# Single swaps in a minibinder against a heavy-metal-associated domain protein

Target, a heavy-metal-associated domain-containing protein from Saprospiraceae: MPFHFVTYSFQIKHIKLFLLLFFYNNCILLGQFNSATIHINGLTCSACSFAVQKSISMIDFVERIDMDLNENIAMIVFKKNKAIDPSKLILGVKNAGFTVGKLELNYSTQNTSLNTRDCFTEGGTRYLIVDNTDTTFQGDVTFKLIHKSIVSKKEYKKYNKQAHQLSYETCKPNFLLSLR

Starting minibinder, 72 residues: PLTVEELQARIERDVGLPMELQELEVEILPDGSKLYEFRFEITEKDGRRAILYVTIDENGNIISWIKKRLPQ

This is the structural model for those sequences.
Amino acid sequence: MPFHFVTYSFQIKHIKLFLLLFFYNNCILLGQFNSATIHINGLTCSACSFAVQKSISMIDFVERIDMDLNENIAMIVFKKNKAIDPSKLILGVKNAGFTVGKLELNYSTQNTSLNTRDCFTEGGTRYLIVDNTDTTFQGDVTFKLIHKSIVSKKEYKKYNKQAHQLSYETCKPNFLLSLR
Amino acid sequence: PLTVEELQARIERDVGLPMELQELEVEILPDGSKLYEFRFEITEKDGRRAILYVTIDENGNIISWIKKRLPQ
């Protein structure tokens, strides 16, 4: 008596396993934030800078923080495959006793592209790019975070108004970004 | 875990500049692991001296550099 059913069962298993592996591999090609550069107001004291280092290093998506005390900057490398939260970076600096003067986020589009007015999501967080142009770009890009605690009230009001003339209401962004 | 000598060698390879160890502190974290805080004086390629503070874990992962260039 031939047992052809066993042979078909093994073939079906291998096909299903191959399809699962194929789908999992393709899902990891999304754009991501890789690093940040933070200009920190008044960061000149070595002892004070350890407070920033400790505060930022405890954040779950931070892999490394390097600081240049002459330029008042912190350069932060994010963990791979971890969602970021820019509010935690701002809060970490504040809890160390300082304020953020500028926060830049480095983003890789990977094999995708973005428009200069896009709403995009990273790790469930929504970002709206606010720009005067309507062009498409690909590759590594640096965004400036437009946040009430970073930019002037006048500057924030300007960007917020522009965002509402774009896709703010449909995007419902957690954060505004600029290319400038 | 790595020895202090192995940790220092990793830092010296990563930095790649002439450097002299000045101080070392060890912090014991709540989980019992160690965090090493090195202080070096380094000489940059242009000859300017700087202080470099390096935080590294016991497995050789560099957590942080903090650099302050000294007056000439």

The site combined a helical face of the target (Ser46 to Ser57), a strand (Arg64 to Asp68) and nearby loops. The binder's fourth strand paired with that strand, joining the backbones of binder Ile63, Trp65 and Lys67 to target Ile65, Met67 and Leu69. Binder Tyr53, Thr55 and Ile66 met the helical face, while binder Asp14 and Glu27 formed salt bridges with target Arg64 and Lys54, respectively.

All structures and changes in binding described here came from a prediction model, and none was measured. Each design carried one swap in the binder and was compared with the reference, the best design up to that point.

## p.Glu27Ile

Following p.Glu27Ile, the target was predicted to be bound far more weakly than by the reference, the starting design. Glu27, in the binder's first strand, had paired with target Lys54. Isoleucine cannot form that salt bridge, and the variant could not be placed on the target with confidence.

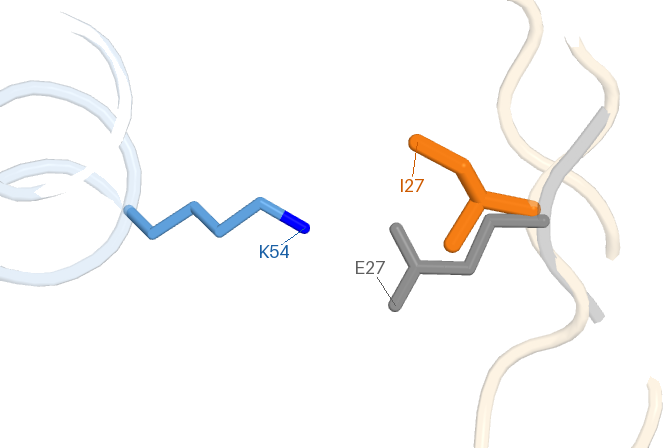
The p.Glu27Ile variant laid onto the earlier pose near target Lys54, with the old side chain gray, the new one orange and target residues blue. Throughout, dashed lines are the polar contacts of just the one model drawn; only those that persist from model to model count as bonds in the text.

## p.Lys68Tyr

The p.Lys68Tyr swap was practically indistinguishable from the reference in predicted binding. Lys68, in the binder's fourth strand, had hydrogen-bonded to the backbone of target Thr44 and rested against target Leu69. Tyrosine gave up the hydrogen bond but lay against both Leu69 and Asn70, so its broad ring may have made up the loss.

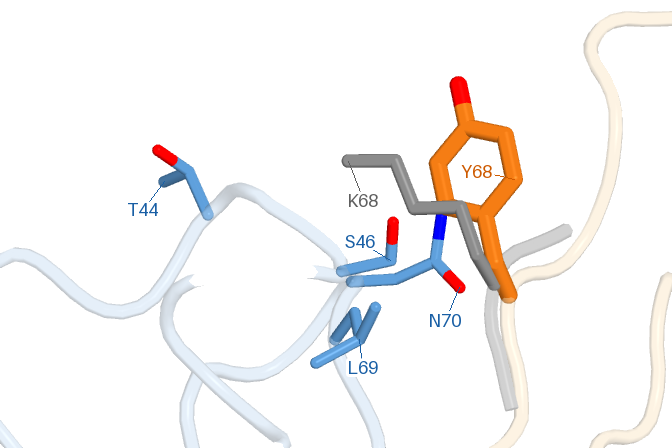
The p.Lys68Tyr swap with target Thr44, Ser46, Leu69 and Asn70.

## p.Lys67Ala

The p.Lys67Ala variant was predicted to bind far less strongly. Binder Lys67 had paired with target Met67 and Leu69 through its backbone, which alanine also has, yet no reliable binding position emerged. The contacts did not explain this, although the positive charge may have suited the nearby target Asp68.

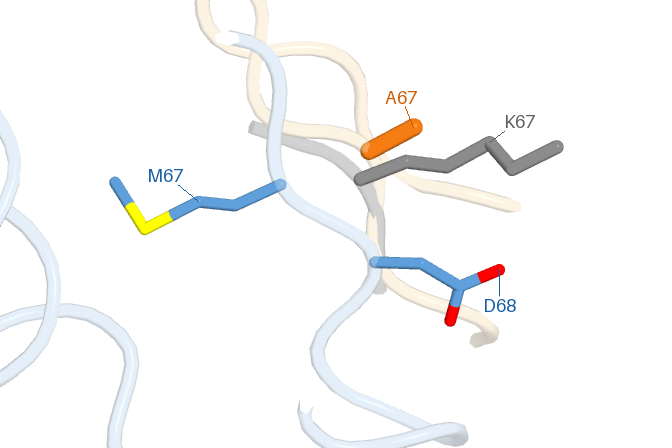
The p.Lys67Ala variant laid onto the earlier pose beside target Met67 and Asp68.

## p.Arg69Tyr

With p.Arg69Tyr introduced, predicted affinity fell sharply. Arg69, late in the binder's fourth strand, had touched target Asn70 and bonded to it through the backbone. The binder now shifted, with Tyr69 pairing with and lying against target Asp134. Binder Asp14 lost target Arg64, and binder Tyr53 left target Ser46 and Phe50. The arginine had apparently helped to hold the whole arrangement in place.

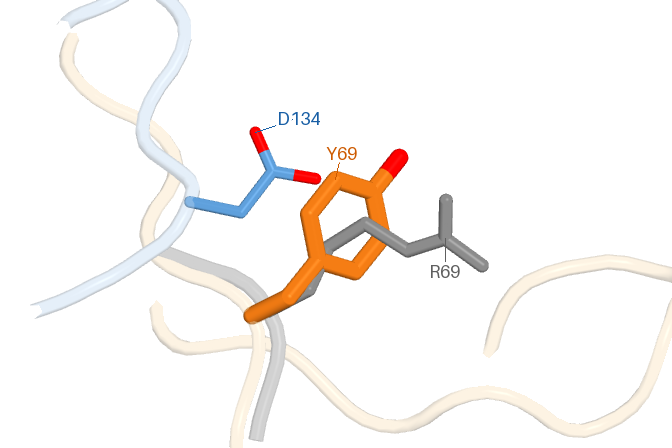
The p.Arg69Tyr swap near target Asp134, with the old binder laid onto the new pose.

## p.Arg69Gly

Carrying p.Arg69Gly, the binder underperformed the reference by a wide predicted margin. It again docked differently, exchanging target Asn70 for a backbone pairing with target Asp134. Glycine and tyrosine differ greatly in size but are both uncharged, which suggested that arginine's charge mattered beside a loop flanked by target Asp68 and Glu71.

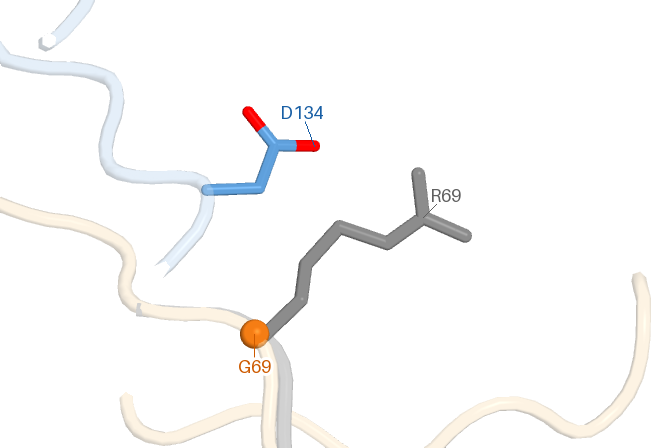
The p.Arg69Gly swap near target Asp134, with the old binder laid onto the new pose.

## p.Glu27Leu

When p.Glu27Leu was made, predicted recognition of the target deteriorated greatly. The salt bridge to target Lys54 disappeared, the binder took another position, and Leu27 found no lasting partner. Together with the isoleucine result, this suggested that a hydrophobic side chain was a poor substitute for the acid.

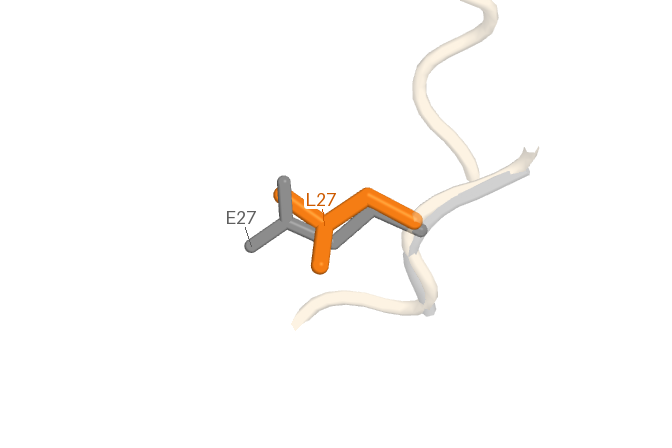
The p.Glu27Leu swap, with the old binder laid onto the new pose and no target residue close enough to be drawn.

## p.Lys68Leu

Following p.Lys68Leu, the target was predicted to be bound more weakly than by the reference. Binder residue 68 left target Thr44 and Leu69 and, in a different docking arrangement, met target Thr133. Since tyrosine had been tolerated, charge did not seem essential here. Leucine may have lacked the reach or the polar tip that lysine and tyrosine share.

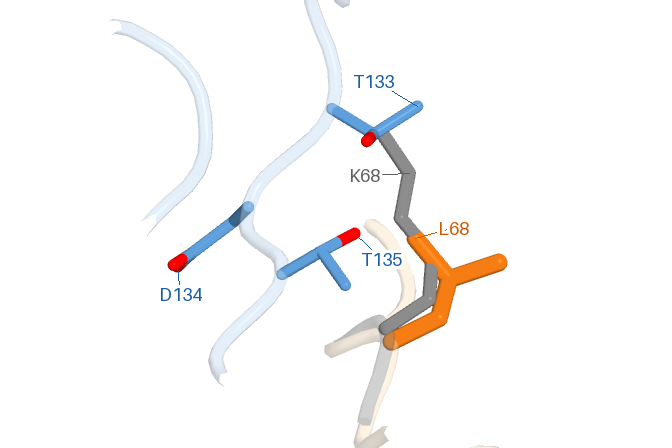
The p.Lys68Leu swap near target Thr133, Asp134 and Thr135, with the old binder laid onto the new pose.

## p.Lys67Leu

The p.Lys67Leu swap gave much looser modelled binding than the reference. The model could not settle on a complex, so the backbone pairing with target Met67 and Leu69 was no longer supported. Leucine restored much of the bulk that alanine lacked, which pointed toward lysine's charge rather than its size, although no salt bridge had been seen.

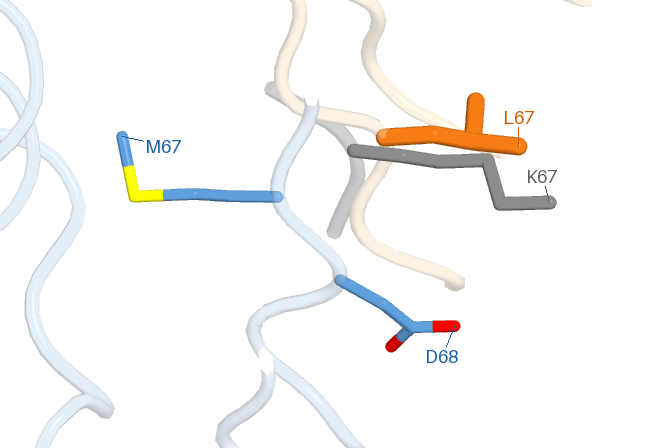
The p.Lys67Leu variant laid onto the earlier pose beside target Met67 and Asp68.

## p.Ile66Leu

The p.Ile66Leu variant was predicted to bind less strongly. Binder Ile66 had nestled among target Ser49, Phe50, Gln53, Met67 and Leu69, between helix and strand. Leu66 instead lay against target Thr135 and Phe137 in a relocated binder. The residues are isomers, but isoleucine branches at the β-carbon, a shape that favors strands and may have fitted the hollow better.

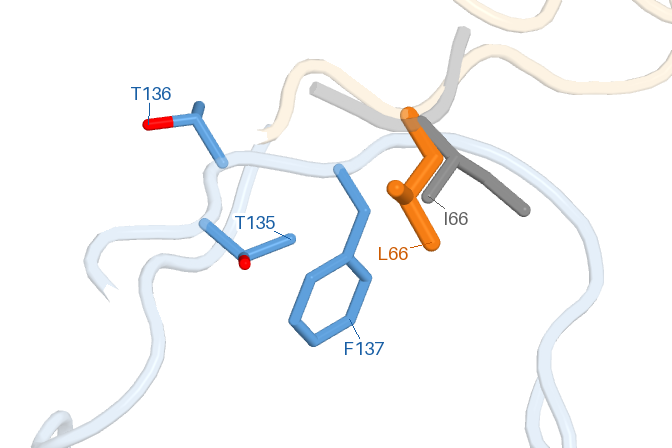
The p.Ile66Leu swap near target Thr135, Thr136 and Phe137, with the old binder laid onto the new pose.

## p.Ile62Val

With p.Ile62Val introduced, predicted affinity rose. Binder residue 62, in the loop before the fourth strand, still leaned on target Arg64 despite being one carbon smaller. Elsewhere, binder Tyr53 gained a hydrogen bond to target Ser46, and binder Asp14 lost its salt bridge to Arg64. The smaller side chain may have let the binder settle more comfortably. This design became the reference.

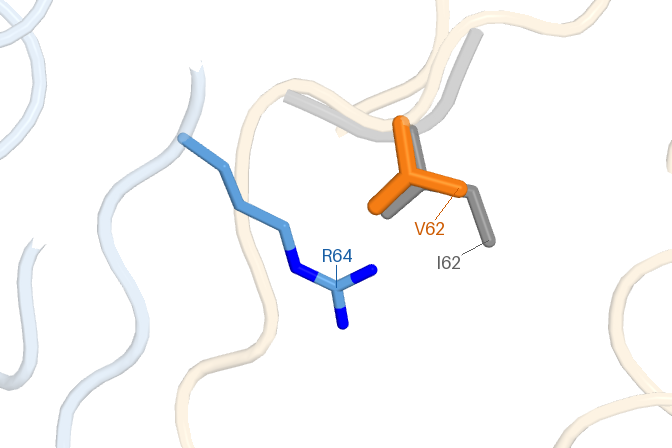
The p.Ile62Val swap beside target Arg64.

## p.Ile63Leu

With p.Ile63Leu added, the binder underperformed the new reference in the prediction. Residue 63, early in the binder's fourth strand, kept its backbone pairing with target Ile65. Binder Ser64 even gained a hydrogen bond to the Ile65 backbone, and binder Ile66 gained contact with target Gln53. These contacts did not account for the decline; leucine's weaker preference for strands was one possible cause.

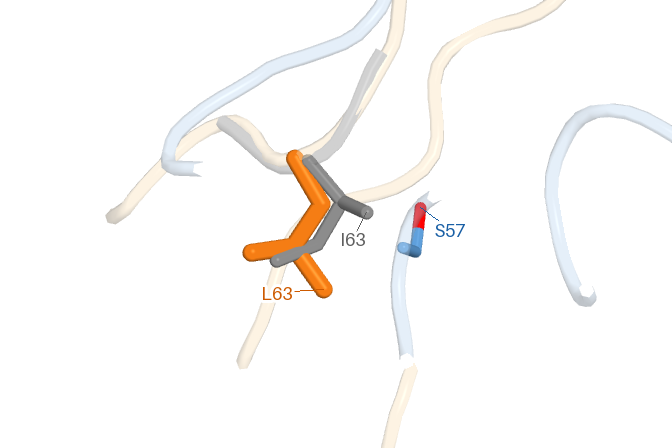
The p.Ile63Leu swap near target Ser57.

## p.Trp65Asn

Once p.Trp65Asn was made, predicted recognition of the target improved. Binder Trp65 had bonded to target Asp66 and Met67 through its backbone. Asparagine preserved those bonds and also fitted against Asp66, while binder Ser64 gained a hydrogen bond to the backbone of target Ile65. A compact amide plausibly suited this charged stretch better than a bulky ring. The design, p.Ile62Val + p.Trp65Asn, became the reference.

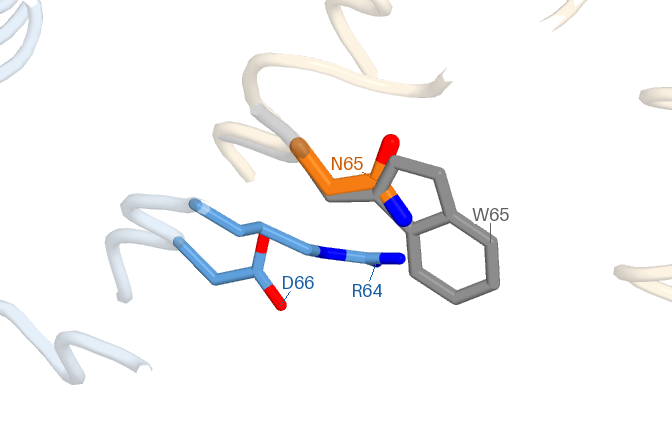
The p.Trp65Asn swap beside target Arg64 and Asp66.

## p.Ile63Asp

Following p.Ile63Asp, the target was predicted to be bound far worse than by the reference. Binder Ile63 had paired with target Ile65, whereas the variant yielded no trustworthy complex. Aspartate is charged and forms strands poorly. Like leucine it lacks a β-branch, so both results were consistent with isoleucine steadying the paired strand.

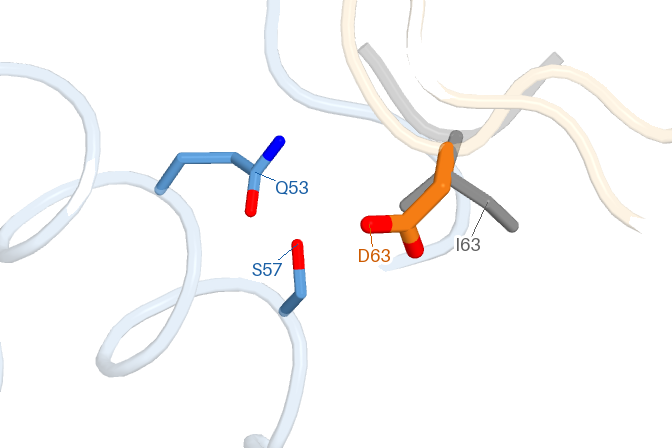
The p.Ile63Asp variant laid onto the earlier pose near target Gln53 and Ser57.

## p.Tyr53Phe

The p.Tyr53Phe swap left predicted binding about level with the reference, which was retained. Removing the hydroxyl from this residue in the binder's third strand removed its hydrogen bond to target Ser46, but the ring still covered target Ser46 and Phe50. The hydroxyl therefore seemed dispensable, and its bond was unlikely to explain the earlier gain from Val62.

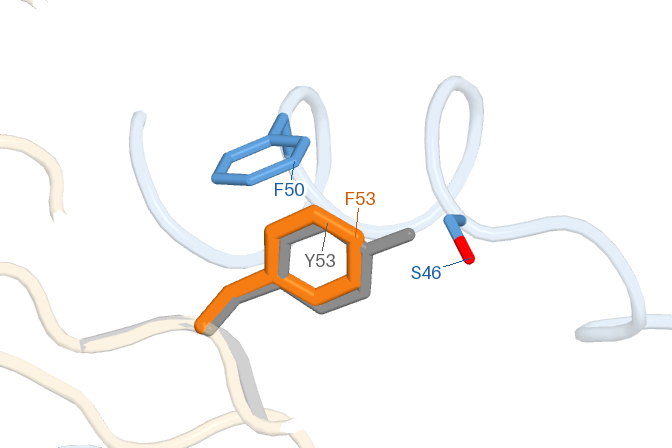
The p.Tyr53Phe swap with target Ser46 and Phe50.

## p.Asp14Glu

The p.Asp14Glu variant was expected to bind about as strongly as the reference and was not carried forward. Asp14, in the binder's first helix, no longer had a stable partner. The longer glutamate reached target Arg64 and restored the salt bridge, but binder Arg69 lost one that it had by now formed with target Glu71. The changes may have offset each other.

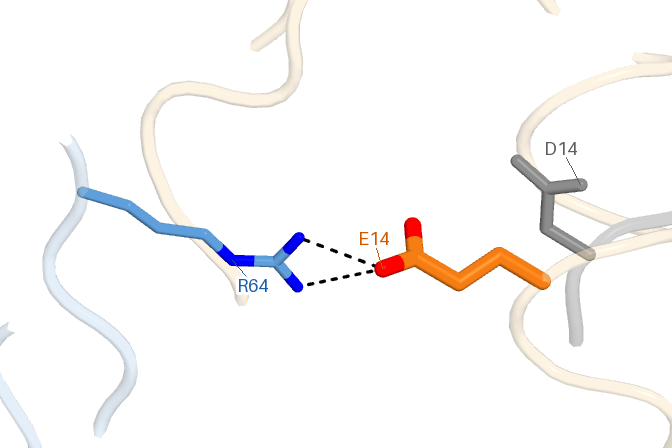
The p.Asp14Glu swap beside target Arg64.

## p.Asn65Met

With p.Asn65Met introduced, computed affinity fell steeply. Binder residue 65 left target Asp66 and Met67, and the binder docked another way, with the Met65 backbone paired to target Gln138. Both methionine and tryptophan had thus fared worse than asparagine, suggesting a preference for a small polar side chain.

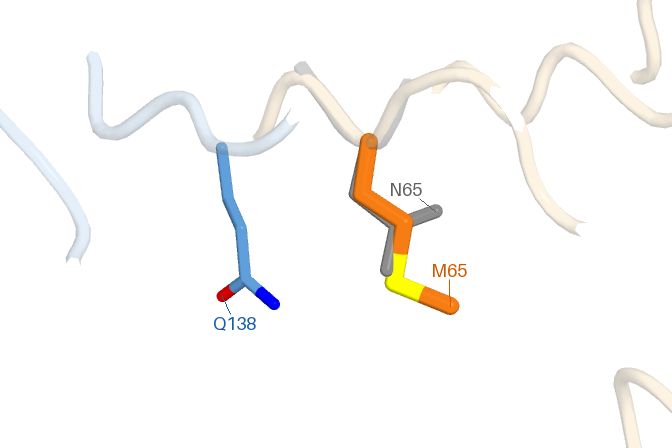
The p.Asn65Met swap near target Gln138, with the old binder laid onto the new pose.

## p.Arg69Gly

Assessed again on the current reference, p.Arg69Gly was predicted to underperform it badly. Binder Arg69 now formed salt bridges with target Asp68 and Glu71 as well as contacting target Asn70. Glycine could offer no charge, and the variant's position on the target became uncertain. This supported the earlier inference that the acidic patch favored a basic partner.

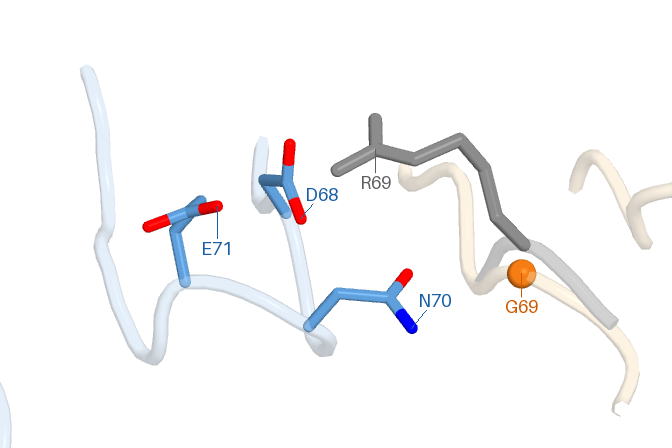
The p.Arg69Gly variant laid onto the earlier pose beside target Asp68, Asn70 and Glu71.

## p.Gln8Glu

After p.Gln8Glu, predicted recognition of the target continued essentially unaltered, and the reference stood. Neither glutamine nor glutamate made persistent contact with the target from this position in the binder's first helix, so the added charge presumably had little to act on.

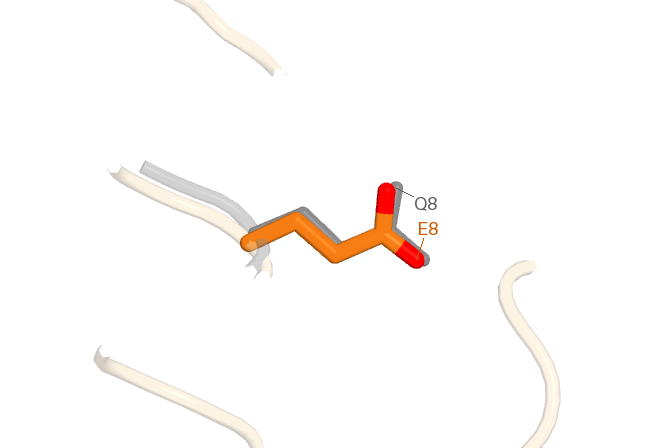
The p.Gln8Glu swap, with no target residue close enough to be drawn.

## The final design and the target's preferences

The best design was p.Ile62Val + p.Trp65Asn. Its interface was modelled with confidence, and it was predicted to bind far better than the starting design.

Final sequence: PLTVEELQARIERDVGLPMELQELEVEILPDGSKLYEFRFEITEKDGRRAILYVTIDENGNVISNIKKRLPQ

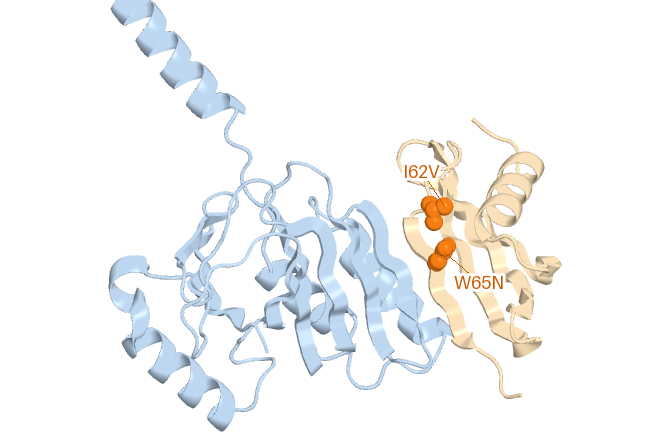
The whole final complex, with the target pale blue, the binder pale orange and the side chains that differ from the start as orange spheres.

The predictions favored a binder whose fourth strand, residues 63 to 69, paired with the target from Ile65 to Asn70. Along it they preferred β-branched isoleucine at 63 and 66, a small polar asparagine at 65, lysine at 67, a long polar-tipped lysine or tyrosine at 68, and arginine at 69 facing target Asp68 and Glu71. Valine suited binder position 62, against target Arg64, and either tyrosine or phenylalanine served at 53, against target Ser46 and Phe50. Binder Thr55 and Ser64 also contacted the target but were never varied.

The predictions disfavored leucine at binder positions 63, 66 and 68, aspartate at 63, large hydrophobic residues at 65, and the uncharged replacements tried at 67 and 69. They also argued against a hydrophobic residue in place of binder Glu27, although its salt bridge to target Lys54 was not among the final contacts.